Researcher: The surface this nanobody covers is a patch of helices and neighbouring strands on a NIPSNAP domain-containing protein from Actinomycetes.

Target sequence: MILEIRTYRLKPGTTDDFVRVMREEAVPMLEKAGIRVVDCGSSLVAEEGHEEAYLIRAFASLDEHREQEEAFYASDTWRRGPREGVVSRIESYHSIVIETPEEAAAILRRD

Starting nanobody: QVQLVESGGGVVQTGDSLMLSCTVSGHDTDYDIVGWFRQTPRKQREFVAAIIVVDGRTIYGNSVKGRFTVSRDNAKNMVYLRMNSLKPEDTAVYFCAVSYSLSPYVPYASEYSYWGQGTQVTVSS

Computed backbone of the complex, before any changes:
């Protein structure tokens, strides 16, 4: 199983709104598209005073990761929906992609 | 749909500099990544450079790092590739392309939805 760990540095004062749009709009759309969201939220520790958030997603393979994200982010549903509310609040982002056992991803999932 | 037009190609000598331009126009101009690729007749398409729109971060292929610079003019929807210290092995057709994905697969040609028709760069010895 493949786990994508994405972090965001956010524009000042935007964390609460960013996380709200992610949880209430973007995550349901990702899940409806068949993309497994493990968790998202804000960072508990603000390094150097920066506001930060995270998104963790799981995939069966690297090919599935690439194909599902390409299809989702190119979709009109994303581009005409929450994209502006999400992207407009990002200063920068970074992703790492790791291999993980299914059990580890299941333990990380909230609910 | 989006349309991409490359310009600025030509014939130059080893050690010369050249600047390519990519004009992005049409509908759906809310792309997230602009990439430059190049192709020679006997090789698959090679990643050259990219710029991520949201944060301005740039990414370079190993063979061009330190010699090429990608930049973007936000107001004009134009992307540039400045190529310094050109070598004969830089001879290729150069393509610009756009991606709507915030994917870590930036060097992968499959991540790009729309492509220009290409501009020829020839570097003579």
């Amino acid at each position: 199983m493949i786990l994508e760990i994405r972090t965001y540095r956010l524009k000042p004062g935007t964390t609460d709104d960013f996380v709200r749009v992610m949880r209430e709009e973007a995550v349901p759309m990702l899940e409806k598209a068949g993309i497994r969201v493990v968790d998202c939220g804000s960072s508990l520790v603000a390094e150097e005073g920066h506001e930060e958030a995270y998104l963790i997603r799981a995939f069966a393979s690297l090919d599935e990761h690439r194909e599902q994200e390409e299809a989702f982010y190119a979709s009109d549903t994303w581009r005409r929906g929450p994209r502006e509310g999400v992207v407009s609040r990002i200063e920068s982002y970074h992703s790492i992609v790791i291999e993980t056992p299914e059990e580890a991803a299941a333990i990380l999932r909230r609910d | 749909q989006v349309q991409l037009v490359e310009s600025g190609g030509g014939v130059v000598q080893t050690g010369d500099s050249l600047m390519l331009s990519c004009t992005v126009s049409g509908h759906d101009t809310d792309y997230d990544i602009v990439g430059w690729f190049r192709q020679t007749p006997r090789k698959q398409r090679e990643f050259v450079a990219a710029i991520i729109v949201v944060d301005g971060r740039t990414i370079y292929g190993n063979s061009v790092k330190g010699r090429f610079t990608v930049s973007r003019d936000n107001a004009k929807n134009m992307v540039y590739l400045r190529m310094n210290s050109l070598k004969p092995e830089d001879t290729a057709v150069y393509f610009c392309a756009v991606s709507y994905s915030l994917s870590p697969y930036v060097p992968y040609a499959s991540e790009y939805s729309y492509w220009g028709q290409g501009t020829q760069v020839t570097v003579s010895s």

Modeller: Every structure and binding outcome here is computed, with no experiment behind it. Numbering is sequential along each chain, not an antibody scheme. CDR1 faces the target's helical arginines R79, R80 and R83, CDR2 lies near strand residues S92 and Y93, and CDR3 stretches from Y93 to helical H65 and R66.

Researcher: Mutations are in the binder, and their contacts are target residues. D55 in CDR2 rests against S92. Is predicted binding better or worse after D55N?

Modeller: Worse, apparently. N55 still rests on S92, so the local contacts don't explain it, though binder D28 slips off R79. The start remains the running best.

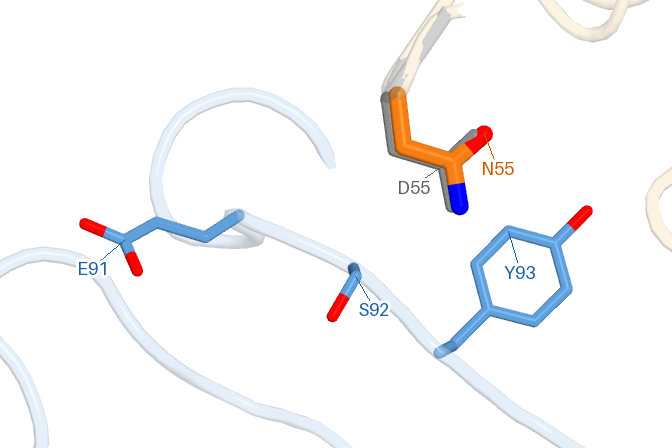
D55N near target E91, S92 and Y93, with the old side chain gray, the new one orange and target residues blue. In every panel, a dashed line is a polar contact in that particular model; only those that persist from model to model count as bonds in the text.

Researcher: I52 in CDR2 packs against Y93. Do you estimate that I52E strengthens, weakens or preserves binding?

Modeller: Weakens it greatly, by this estimate. E52 hydrogen-bonds to Y93, but the packing goes, as does binder R57's bond to the Y93 backbone. A partly buried charge probably makes a poor replacement for hydrophobic cover.

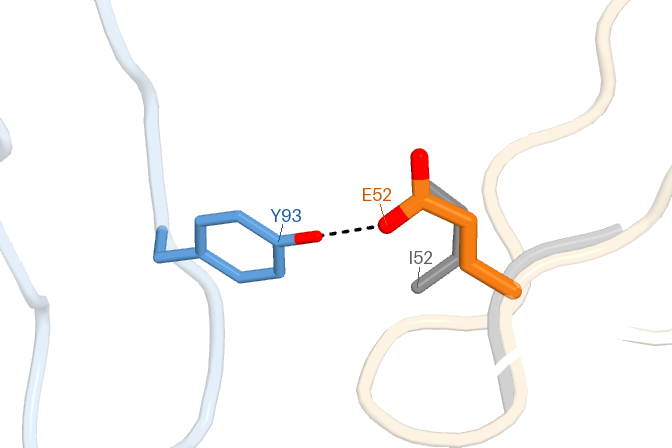
I52E beside target Y93.

Researcher: L102 in CDR3 lies against Y93, and its backbone bonds to R6. I need a variant at least as good as the running best. Does L102D clear that bar?

Modeller: No, it is predicted to fall short. D102 keeps those contacts, touches Y73 and forms a salt bridge with R6, but sits close to E69. Repulsion and the cost of shedding water among aromatic rings likely outweigh the bridge.

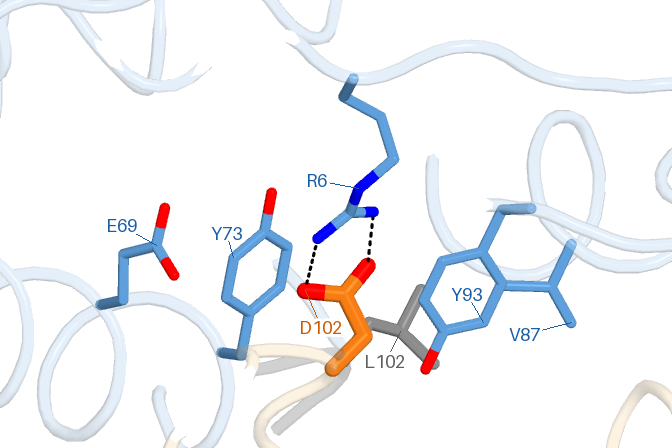
L102D among target R6, E69, Y73 and Y93.

Researcher: D30 in CDR1 forms a salt bridge with R79, and packs and bonds with R83. E111 in CDR3 leans on R66, near E70. Tell me if D30Y with E111Q compromises binding.

Modeller: It doesn't; predicted binding is much stronger, and this becomes the running best. Y30 only grazes R83, binder D28 no longer packs against R79, and Q111 settles against E70. Relieving repulsion between two glutamates is a plausible cause, but neither mutation is isolated.

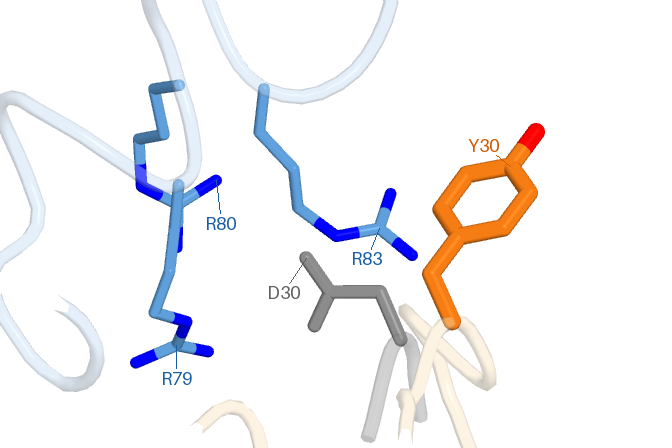
D30Y near target R79, R80 and R83.

Researcher: L102 now nestles against Y73, W78 and Y93, while S110 in CDR3 brushes E70. Better or worse after L102G with S110P?

Modeller: Worse, in the prediction, so both are dropped. P110 makes a backbone bond to R66, but G102 scarcely reaches R6 and Y93, and binder D32 loses its salt bridge with R83. Glycine probably leaves the aromatic pocket empty, though proline may contribute.

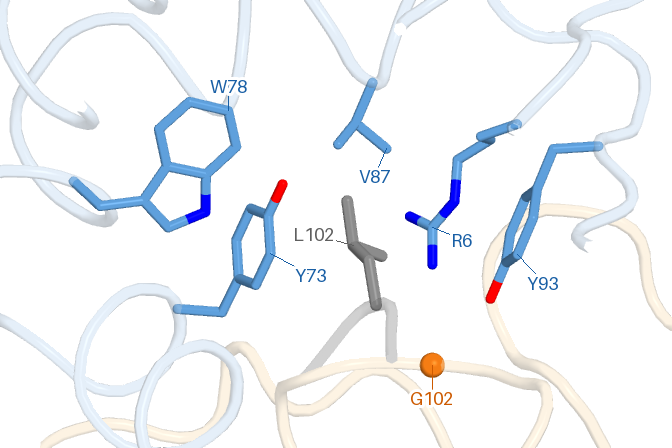
L102G among target R6, Y73, W78 and Y93.

Researcher: I33 in CDR1 has no lasting target contact. What is your estimate for I33R?

Modeller: It strengthens binding, by this estimate, and joins the running best. R33 only just reaches Y93, too little to explain the gain.

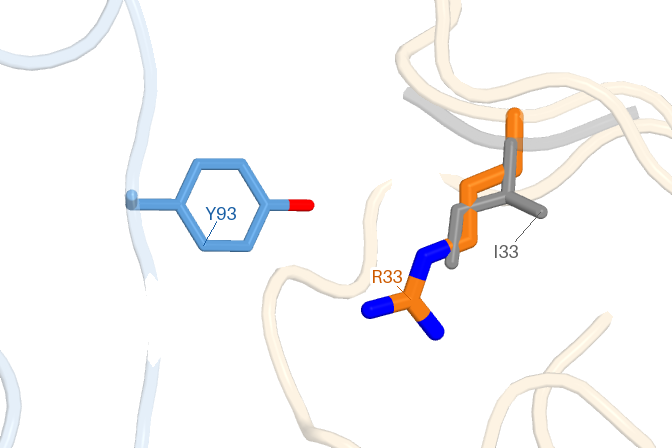
I33R near target Y93.

Researcher: In CDR1, Y30 grazes R83 and D32 pairs with it. In CDR3, L102 fills its pocket, and Y105 bonds to L62 and H65 while lying along H65 and R66. Does Y30I, D32Y, L102W and Y105D together meet the running best?

Modeller: No, it is predicted to fall far short, with no reliable binding arrangement. Losing the salt bridge, crowding the pocket or removing the ring at 105 could each be responsible.

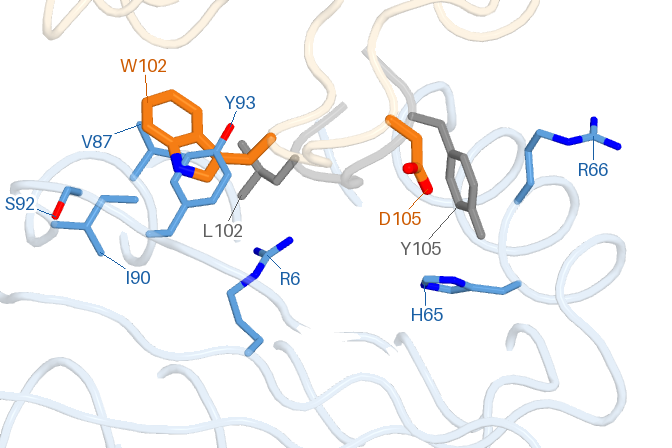
L102W and Y105D laid onto the earlier design's pose, near target R6, H65, R66 and Y93.

Researcher: S103 in CDR3 sits against E69 and Y73, and Y30 still grazes R83. Does Y30W with S103V compromise binding?

Modeller: Yes, severely, as modelled. W30 packs against R83 and V87, and V103 against H65 and E69. Binder S99 and Y100 gain bonds to E70, but Y100 loses its bond to R79, and L102 leaves Y73 and W78. The added bulk may displace CDR3.

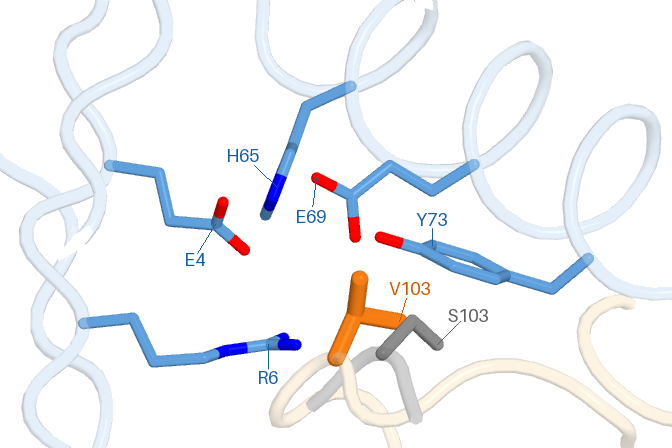
S103V near target H65, E69 and Y73.

Researcher: In CDR3, Y100 bonds to and lies against R79, Y114 brushes it, and Y105 holds L62, H65 and R66. Y30 is at the edge of R83. Better or worse after Y30F, Y100E, Y105E and Y114F?

Modeller: Far worse, apparently, and the prediction finds no convincing pose. Glutamates might seem to suit nearby arginines, but they replace broad rings and bring charge toward a helix already carrying E69 and E70. No single culprit can be named.

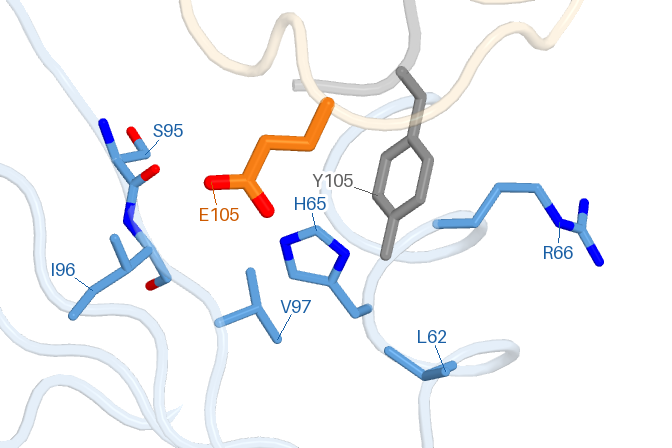
Y105E near target L62, H65 and R66.

Researcher: Y30 and Y100 keep those contacts with R83 and R79, while V34 in CDR1 and P107 in CDR3 make no steady ones. Do Y30N, V34A, Y100N and P107R together strengthen, weaken or preserve binding?

Modeller: They strengthen it, by this estimate, and all enter the running best. N100 makes a backbone bond to W78 and lies against R79 and R83. N30 grazes R83, and A34 and R107 stay clear of the target. A closer fit at 100 may help, but credit can't be divided.

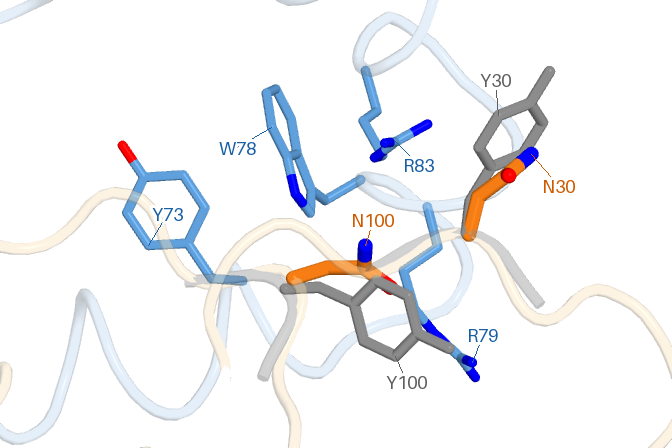
Y100N and Y30N near target W78, R79 and R83.

Researcher: Given N100's contacts with W78, R79 and R83, does N100F clear the bar?

Modeller: Yes, it is predicted to match the running best, which keeps N100. F100 makes the same contacts, while binder D28 pairs with R79 and N30 bonds to R83. A backbone bond needs no particular side chain, which may explain the tolerance.

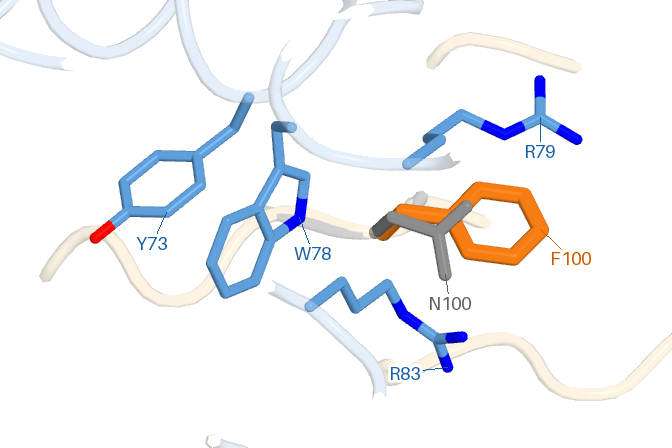
N100F near target W78, R79 and R83.

Researcher: S101 in CDR3 is tucked against Y73. Tell me if S101K compromises binding.

Modeller: Yes, predicted binding suffers badly, and no dependable pose emerges. Although E70 is nearby, a long, charged side chain probably cannot fit where serine meets the helix.

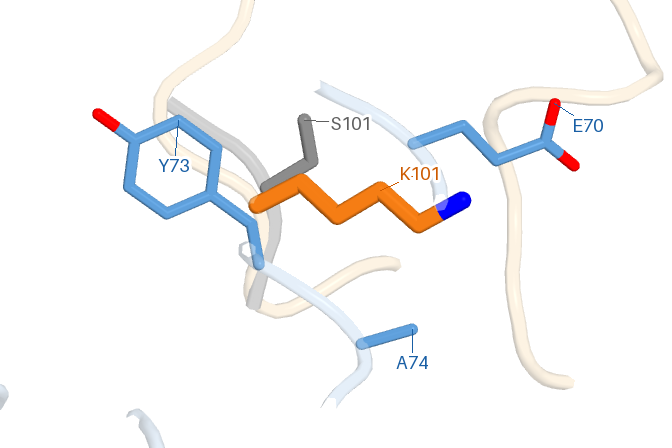
S101K near target E70, Y73 and A74.

Researcher: D32 forms its salt bridge with R83, and N100 touches W78, R79 and R83. Better or worse after D32Y with N100F?

Modeller: Far worse, as computed. Y32 finds no stable partner and F100 loses R79, although binder D28 picks up R83. Since N100F alone changes little, this points to D32Y and the loss of its well-placed negative charge.

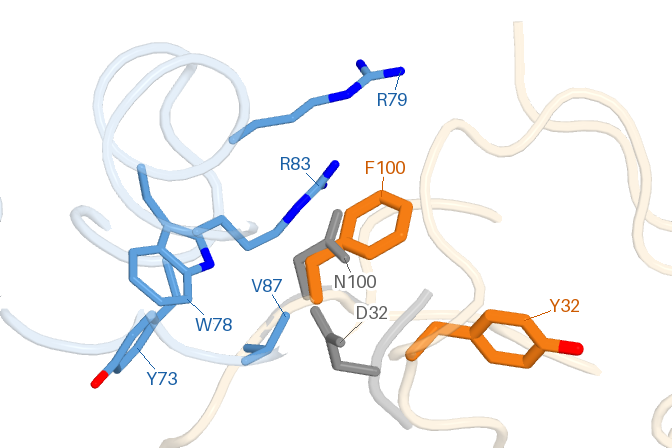
N100F and D32Y near target W78, R79 and R83.

Researcher: S110 now hydrogen-bonds to E70. What do you estimate for S110A?

Modeller: It preserves binding, by this estimate, and the running best keeps serine. A110 has no hydroxyl and only brushes E70, so that bond seems dispensable, perhaps because water can replace it.

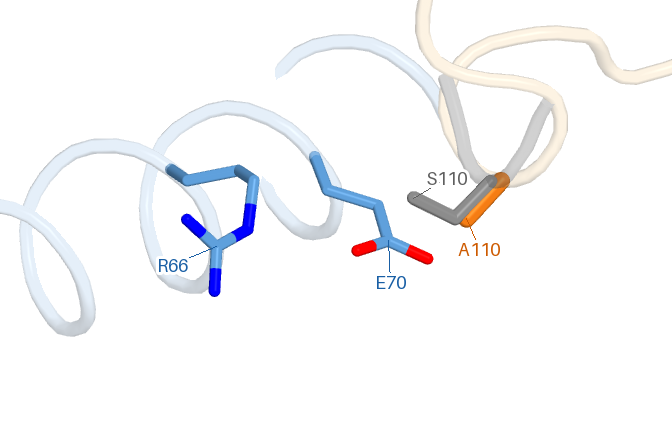
S110A near target R66 and E70.

Researcher: S101 rests on Y73, and Y105 bonds to H65 and covers H65 and R66. Does S101R with Y105W reach the bar?

Modeller: No, it is predicted to miss by a wide margin, without a trustworthy pose. Arginine plausibly crowds position 101 as lysine does, so the effect of tryptophan stays unknown.

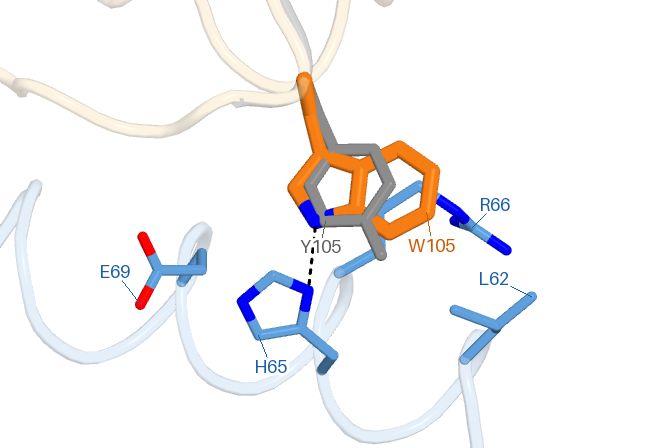
Y105W near target L62, H65, R66 and E69.

Researcher: R33 skims Y93, N100 meets W78, R79 and R83, P104 in CDR3 sits on H65, and Y105 on H65 and R66. Do R33M, N100W, P104W and Y105R together compromise binding?

Modeller: Yes, heavily in the prediction, and the binder's placement becomes uncertain. The tryptophans may overcrowd CDR3, and R105 could repel R66, but these causes can't be separated.

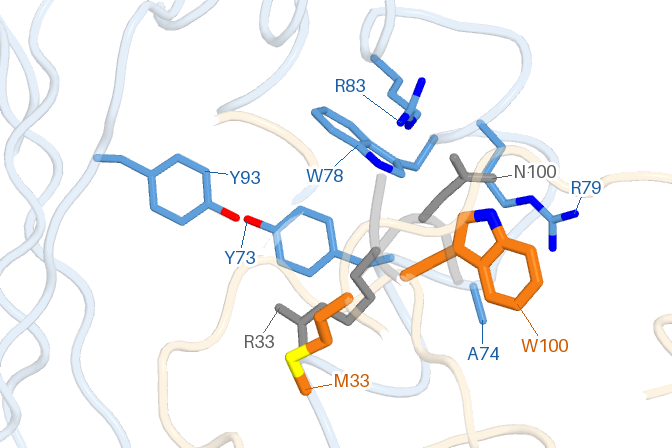
N100W and R33M near target W78, R79, R83 and Y93.

Researcher: Q111 bonds to the R66 backbone and leans on E70, and N100 has its same partners. Better or worse after N100Y with Q111D?

Modeller: Worse, by prediction. D111 forms a salt bridge with R66, and binder D28 and R33 gain bridges to R79 and E70. Yet Y100 retains only R79, Q111's contacts go, and binder S103 and S110 lose Y73 and E70. The new charge pairs seem not to repay the lost fit, though either mutation could be responsible.

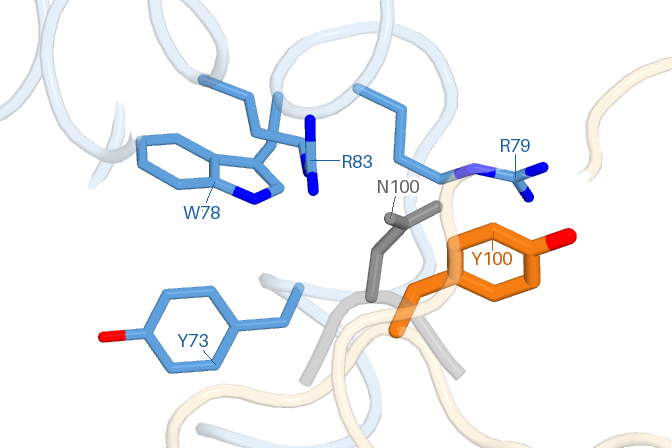
N100Y near target W78, R79 and R83.

Researcher: Which design is best overall?

Modeller: The one carrying D30N, I33R, V34A, Y100N, P107R and E111Q. It is predicted to bind far better than the start, with a confidently modelled interface.

Its sequence: QVQLVESGGGVVQTGDSLMLSCTVSGHDTNYDRAGWFRQTPRKQREFVAAIIVVDGRTIYGNSVKGRFTVSRDNAKNMVYLRMNSLKPEDTAVYFCAVSNSLSPYVRYASQYSYWGQGTQVTVSS

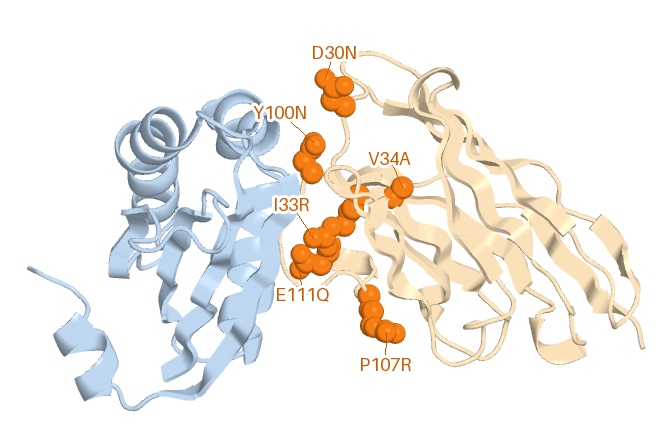
The final complex, with the target pale blue, the binder pale orange and side chains that differ from the start as orange spheres.

Researcher: What does this target want from a binder?

Modeller: The predictions favor hydrophobic side chains on its aromatic patch: binder L102 among target Y73, W78, V87 and Y93, with a backbone bond to R6, and binder I52 and V54 over Y93. They favor aspartate at 32 to pair with target R83, and a small residue at 101 against Y73. D55 and R33 are preferred too, for unclear reasons. Position 100 accepts asparagine or phenylalanine, both bonding to W78 through the backbone, and 110 accepts serine or alanine.

With less certainty, because these change only in combinations, they favor serine at 103, P104 and Y105 against the target's H65 helix, and neutral glutamine at 111 beside E70. They disfavor acids at 52 and 102, long basic residues at 101, and trading a close fit for extra salt bridges.